# Side-chain swaps in a minibinder against a DUF2141 protein

The target is a DUF2141 domain-containing protein from Gammaproteobacteria.

Target sequence: MLVKAKEVTIEVLNIDVVRQGNIIVMIFAKEGFPKQHQQALMSQTQLVTDKTQLFTFNIKEKEFAIKVLHDENQDGKVTKNWTGIYPKEGLGFSNKQKVGFTGPPVYKKSKMSLHQAPSNISISIIYP

Starting minibinder sequence: VEKSLEELLEEIKEALLKKYPGDPERVRREYIERQWLAIMADSPEDDRELREYFREYIAELRQ

Here is the predicted structure of the unmutated complex.
Amino acid sequence: MLVKAKEVTIEVLNIDVVRQGNIIVMIFAKEGFPKQHQQALMSQTQLVTDKTQLFTFNIKEKEFAIKVLHDENQDGKVTKNWTGIYPKEGLGFSNKQKVGFTGPPVYKKSKMSLHQAPSNISISIIYP
Amino acid sequence: VEKSLEELLEEIKEALLKKYPGDPERVRREYIERQWLAIMADSPEDDRELREYFREYIAELRQ
């Protein structure tokens, strides 16, 4: 059921370099998307260095979705004072999916077909 | 049995719509911010703390 692996380059755009930390790109099947990072099929992490950074994966799955996280390397959780907190971490999703009034990105709208996917996929980070 | 983050987010949407019927931009902004927090809560501890915050937030909206 697996197809021949394909090299896919993910171009992460709109990185806010001043925030520092790491960019994490995760490849998911349906299970665990978009919240359960430990259920990602693959992940890669790079230190933030530029407004645009490239991640290259060899993907074997016929369908997958992509999540991008700007992890500012906070040692704790979101602060203990939740009142007035602005979430800081940026997010990006395949097929231009984003957090919206209708809810979080869903796998059905975020998924890509390996056979039809371009070898270069651009995902912009959105900050809250 | 405690409500999940997803169930609390639906209550947040309803409470915001009721509190600010004339300000749809504020409703959208505040809901999306809470949805963003929920996506970032990927540990049991964060989930528990965020649920407590959401319950307090809902209570304040309904005052």

Every structure and binding outcome described here is computed rather than measured.

## K13→E and Y53→F

Do K13→E and Y53→F together make the starting minibinder bind better?

Prediction: No, it is expected to bind worse. Binder K13, in helix 1, lies against target F101 and hydrogen-bonds to its backbone, while binder Y53, in helix 3, meets target W82 and T83. The variant cannot be placed reliably. Glutamate cannot donate lysine's hydrogen bond and phenylalanine lacks tyrosine's hydroxyl, so either swap may be responsible. The starting sequence remains the working design.

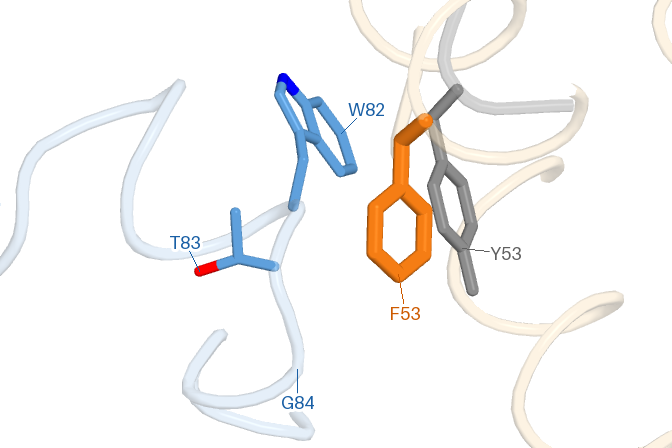
Y53→F beside target W82, T83 and G84, with the old side chain gray, the new one orange and target residues blue. Here and below, any dashes link polar atoms that lie close in one sampled model; the description keeps to bonds found in a majority of the models.

## D42→Q

Would D42→Q hurt how the binder sticks to the target?

Prediction: Yes, it is predicted to hurt. D42 sits in the binder loop between helices 2 and 3 and hydrogen-bonds to target H37. With glutamine, no dependable bound arrangement emerges. The longer, uncharged side chain may fit this spot less well, and the swap is dropped.

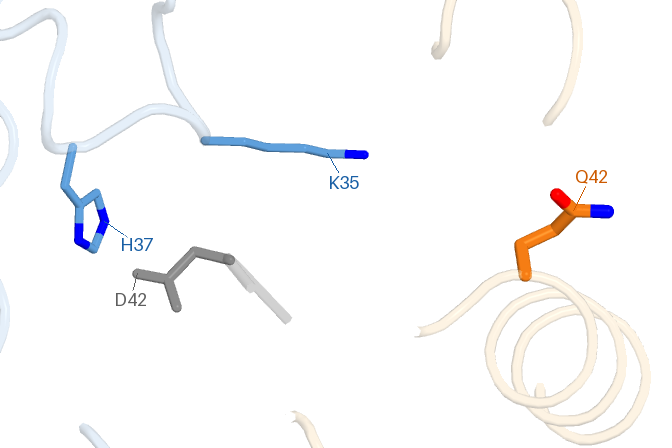
D42→Q near target K35 and H37, with the variant laid onto the earlier design's pose.

## Y31→H

What is the net effect of Y31→H on binding?

Prediction: A net loss in modelled binding. Y31, in binder helix 2, rests against target F101, whereas the histidine variant's position on the target is uncertain. A smaller, more polar ring is plausibly a poorer partner for that nonpolar phenylalanine. Tyrosine stays.

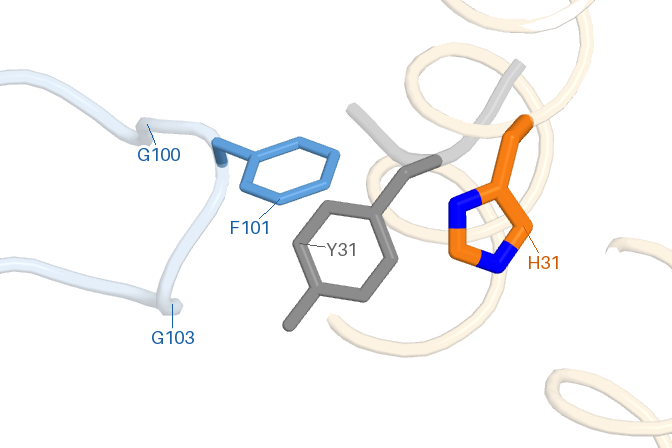
Y31→H with target G100, F101 and G103.

## Q35→Y

Will Q35→Y let the binder engage the target more strongly?

Prediction: No, it is expected to engage less strongly. From helix 2, binder Q35 fits against V99, G103 and P104 in a target loop. The variant yields no trustworthy complex, but a rigid aromatic ring may be too bulky so close to that loop. The working design keeps glutamine.

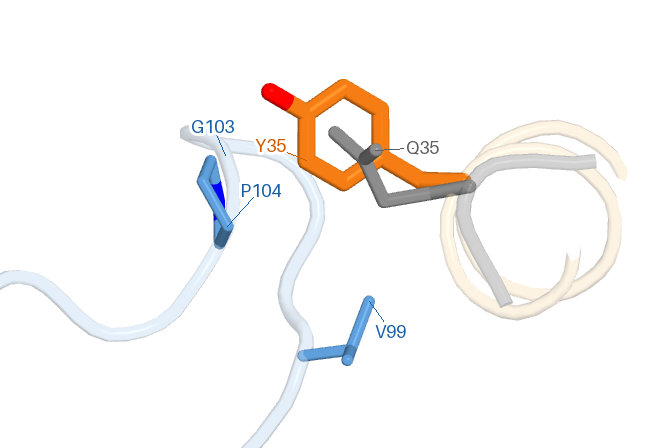
Q35→Y with target V99, G103 and P104.

## I39→Y

Is I39→Y a gain, a loss or a wash?

Prediction: A loss in computed binding. Binder I39, late in helix 2, makes a nonpolar contact with target P104. With tyrosine there, the binder has no well-defined placement. The site may lack room for the ring or a partner for its hydroxyl, and the swap is not kept.

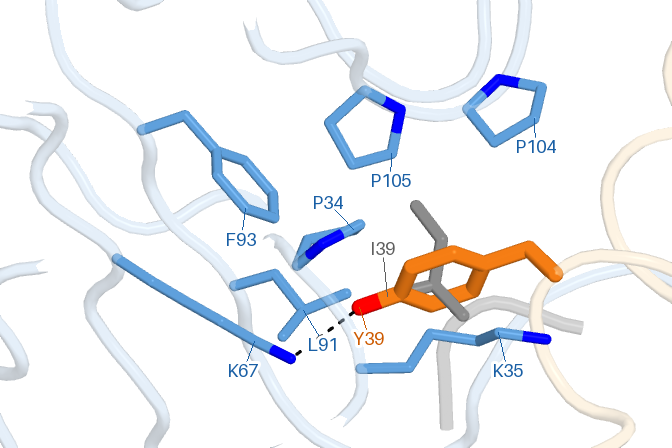
I39→Y among target residues including K67, L91, F93 and P104.

## L50→V

Before L50→V goes on an order sheet, does it hurt binding?

Prediction: No, it is modelled as essentially neutral. Leucine and valine both reach target W82 from binder helix 3. Elsewhere, binder A38 gains a backbone hydrogen bond to target K35, and binder I39 meets target L91. However, binder W36 loses its hydrogen bond to the target E89 backbone, and binder M40 leaves target L69. These shifts may cancel out. L50 stays.

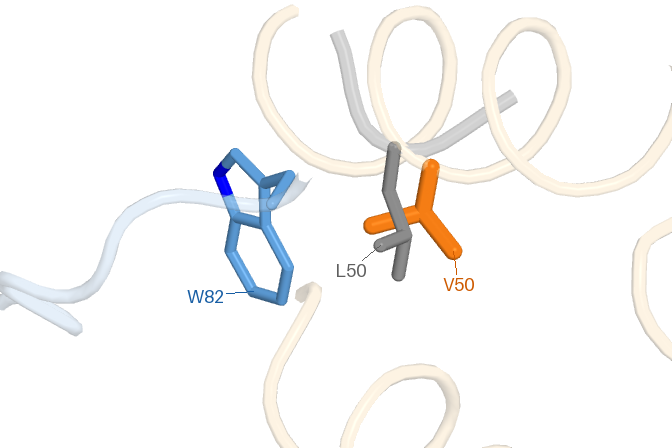
L50→V beside target W82.

## E6→Q

Does E6→Q make the binder bind the target better?

Prediction: Yes, predicted binding goes up. In binder helix 1, E6 only grazes target K35, whereas Q6 settles against target P104. The backbone of binder A38 also gains a hydrogen bond to target K35. A neutral amide is probably easier to hold against a proline ring than a charged carboxylate. Q6 enters the working design.

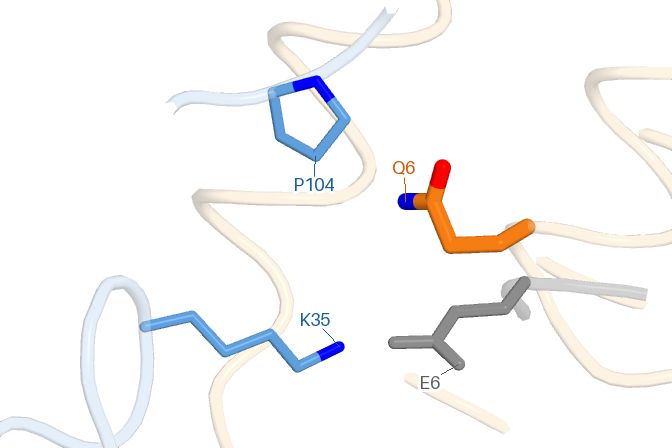
E6→Q with target K35 and P104.

## K19→R and Q35→W

Would K19→R with Q35→W weaken the binder's hold?

Prediction: Yes, a weaker hold is predicted. Binder K19, in helix 1, has no consistent target partner, while Q35 adjoins target V99, G103 and P104. How the variant docks is unresolved. Bulk at position 35 is the likelier cause, given the tyrosine result, but the two swaps are not separated here. Neither is kept.

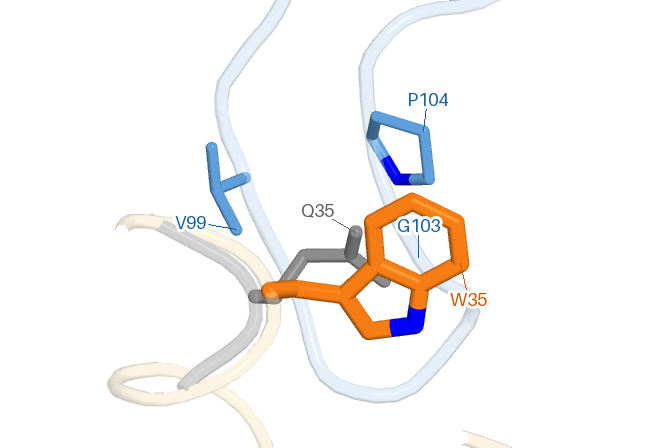
Q35→W with target V99, G103 and P104.

## Q35→W and D42→Q

What is the net effect of combining Q35→W with D42→Q?

Prediction: A net loss in expected binding. Binder W35 retains target G103 and P104 but misses V99. In the working design, binder D42 now only brushes target K35, Q36 and H37, whereas Q42 lies against H37 and hydrogen-bonds to the K35 and H37 backbones. Meanwhile, binder Q6 loses target P104, and binder W36 loses target G90 and Y127. The new bonds apparently do not repay the disturbed packing, and both swaps are dropped.

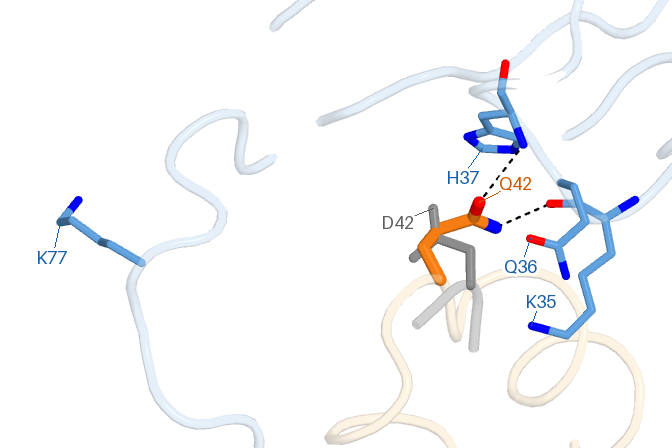
D42→Q with target K35, Q36, H37 and K77.

## I32→Q and L37→I

Will I32→Q and L37→I let the binder engage more strongly?

Prediction: No, far weaker engagement is predicted. In binder helix 2, I32 covers target G100, and L37 touches target W82 and P87. The variant finds no convincing seat. Glutamine adds polarity to a nonpolar contact, and isoleucine moves a branch next to the helix backbone. Either could do harm, and neither is carried forward.

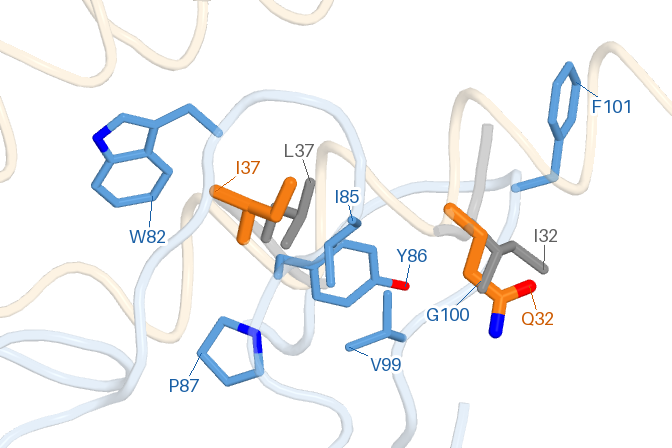
L37→I and I32→Q with target residues including W82, P87, G100 and F101.

## Y31→T

Does Y31→T come out as a gain, a loss or a wash?

Prediction: A loss in predicted binding. Threonine removes the binder ring that lies against target F101, and the bound geometry becomes uncertain. As with histidine, a smaller polar residue seems unable to replace tyrosine's broad surface. Y31 is retained.

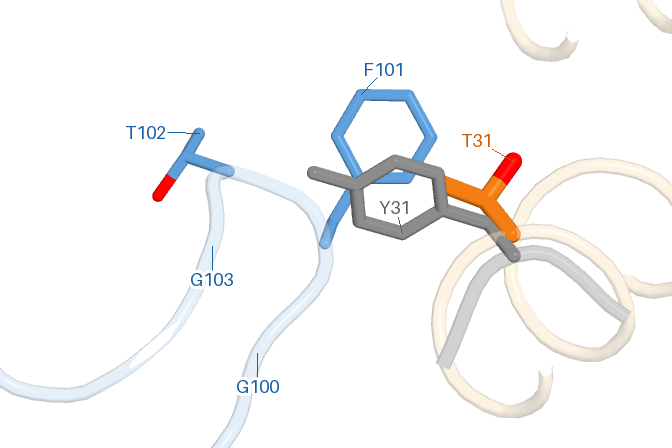
Y31→T with target G100, F101, T102 and G103.

## M40→V and D42→S

Before a variant with M40→V and D42→S is ordered, does the pair hurt binding?

Prediction: No, it is predicted to help greatly. At the end of binder helix 2, V40 keeps methionine's contacts with target E89 and L91, though not L69. Binder S42 rests against target H37, which D42 only skims. Binder I32 also gains target F101, while binder I39 gains target L91 and a hydrogen bond from its own backbone to target K67.

Smaller side chains may let the helix sit closer, although neither swap can take the credit alone. Both join Q6 in the working design.

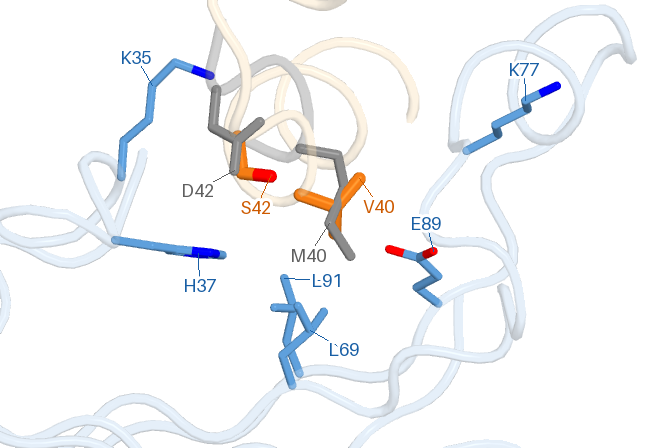
M40→V and D42→S with target residues including H37, L69, E89 and L91.

## Q35→R and D47→E

Do Q35→R and D47→E improve binding?

Prediction: No, computed binding is far worse. Binder Q35 sits against target V99, G103 and P104, and D47, in binder helix 3, forms a salt bridge with target K35. The variant gives no reliable complex. Arginine may force length and charge onto a nonpolar patch, while glutamate keeps its position negative but could misalign the bridge. Their shares are unknown, and both are discarded.

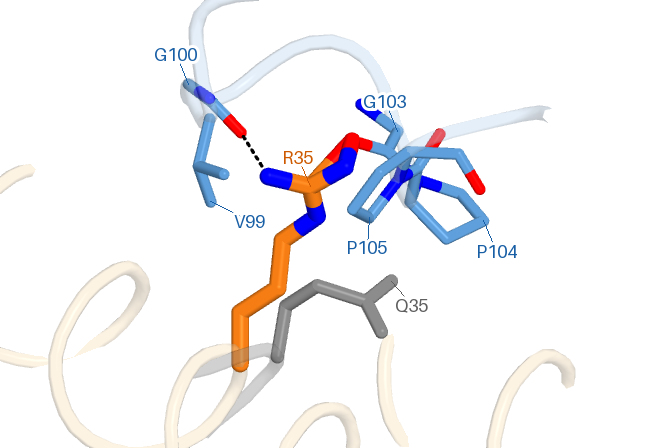
Q35→R with target V99, G100, G103, P104 and P105.

## I39→V

Would I39→V hurt how the binder sticks?

Prediction: No, it is actually expected to help. Binder V39 preserves isoleucine's backbone hydrogen bond to target K67 and its contacts with target L91 and P104, and adds target V99. Binder L37 and Y53 pick up target I85, while binder L37 and L50 leave target W82. Alongside the tyrosine result, this suggests that a compact nonpolar residue fits position 39 best. V39 joins the working design.

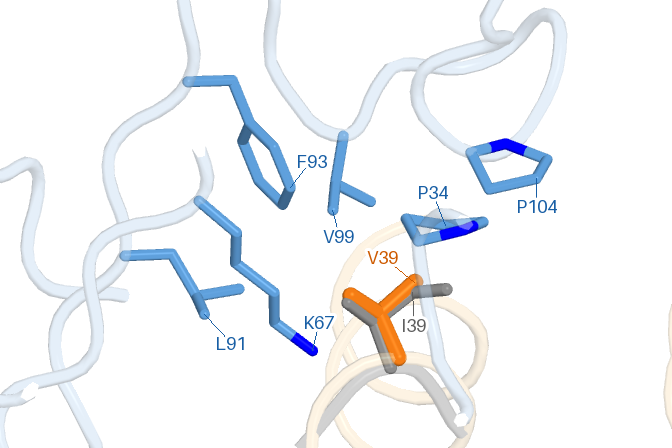
I39→V with target P34, K67, L91, F93, V99 and P104.

## Y31→Q

What is the net effect of putting Y31→Q into the working design?

Prediction: A large net loss in modelled binding. Binder Y31 touches target F101 and G103, but Q31 reaches only F101. Binder Q6 also loses target P104, binder K13 its hydrogen bond to the target F101 backbone, and binder E33 its contact with target P87. The tyrosine ring may therefore steady the interface well beyond its neighbours. It stays in place.

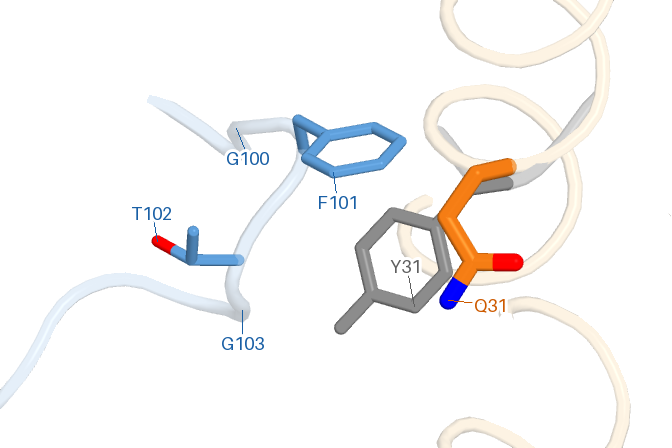
Y31→Q with target G100, F101, T102 and G103.

## S42→V

Will S42→V give stronger engagement with the target?

Prediction: No, weaker engagement is expected. Either residue meets target H37 from the binder loop. With valine, binder L50 regains target W82, but binder V39 loses target P104, binder Y53 loses target I85, and binder E49 loses its salt bridge with target K80. A branched nonpolar side chain may shift the loop and its flanking helices. Serine is kept.

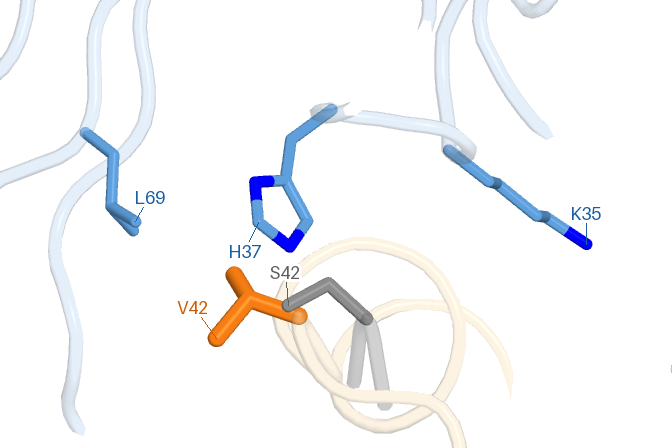
S42→V with target K35, H37 and L69.

## D46→K

A quick check on D46→K: gain, loss or wash?

Prediction: A loss in computed binding. In binder helix 3, D46 scarcely reaches target V78, and K46 only skims target Q74 and G76, so the local contacts explain little. Binder I32 trades target F101 for V99, and binder V39 trades target V99 and P104 for P105. The charge reversal may act indirectly on how the binder sits. D46 remains.

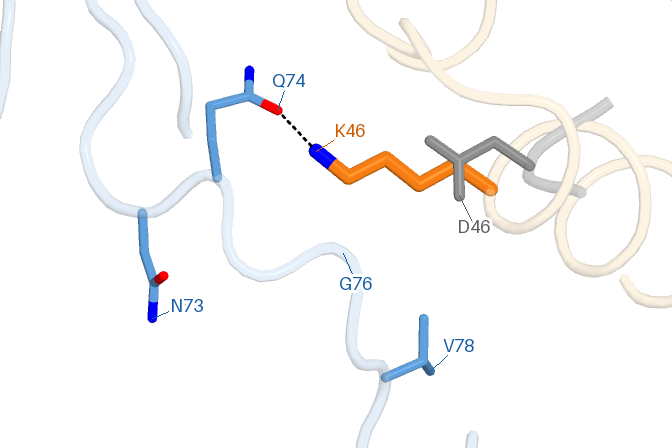
D46→K with target N73, Q74, G76 and V78.

## W36→V and D46→Y

Before W36→V and D46→Y go on an order sheet, do they hurt binding?

Prediction: Yes, predicted binding suffers badly. From helix 2, binder W36 spans target P87, L91, V99, I126, Y127 and P128 and hydrogen-bonds to the target E89 backbone. V36 keeps only L91, V99 and P128. Binder Y46 makes fuller contact with target V78 than aspartate does.

Elsewhere, the binder gains contacts with target P34, K35 and Q36 but loses others with I85, P87 and V99. Removing the large indole is the likeliest cause, though it is not tested alone. Neither swap is kept.

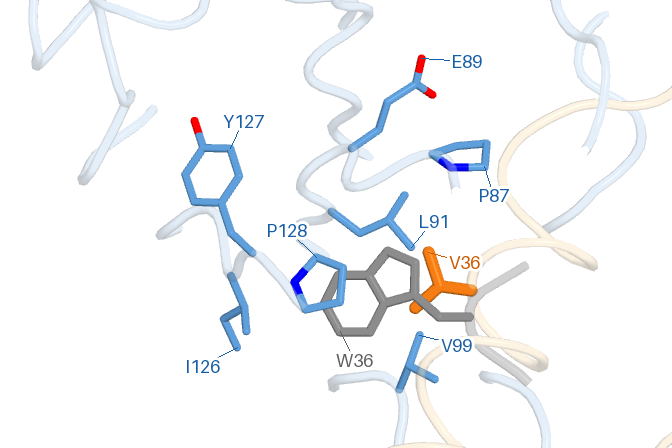
W36→V with target P87, E89, L91, V99, I126, Y127 and P128.

## The resulting design

The best design overall carries E6→Q, I39→V, M40→V and D42→S. It is predicted to bind far better than the starting design, and its interface is modelled with confidence.

Final sequence: VEKSLQELLEEIKEALLKKYPGDPERVRREYIERQWLAVVASSPEDDRELREYFREYIAELRQ

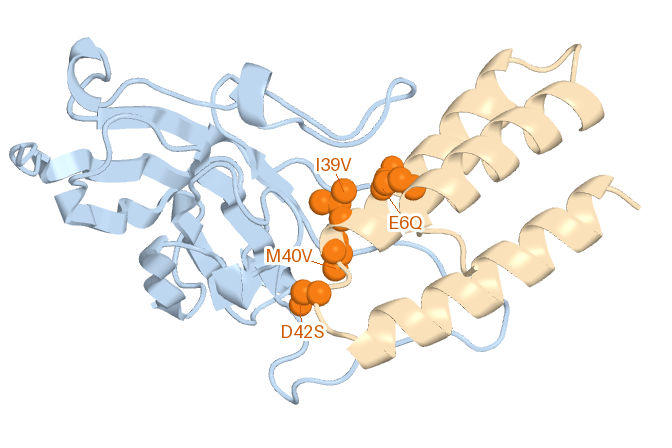
The whole final complex, with the target pale blue, the binder pale orange and side chains that differ from the start as orange spheres.

## What this target wants from a binder

The predictions favor an interface carried by binder helix 2, with large aromatic residues at two positions: tyrosine at 31, against target F101 and G103, and tryptophan at 36, across the nonpolar patch around target L91, V99 and P128. Single swaps support Y31, while the case for W36 rests on its contacts and a paired swap. Binder K13, I32 and L37 add supporting contacts, and binder D47 and E49 pair with target K35 and K80.

Where helix 2 ends and turns, the predictions favor small side chains: valine at binder position 39, and valine at 40 together with serine at 42. Neutral glutamine suits binder positions 6 and 35, both beside target P104.

In the binder, the predictions disfavor smaller polar replacements for Y31, tyrosine at 35 or 39, glutamine or valine at 42, and lysine at 46. Tryptophan or arginine at 35 and valine at 36 also look unfavorable, although that evidence comes only from paired swaps.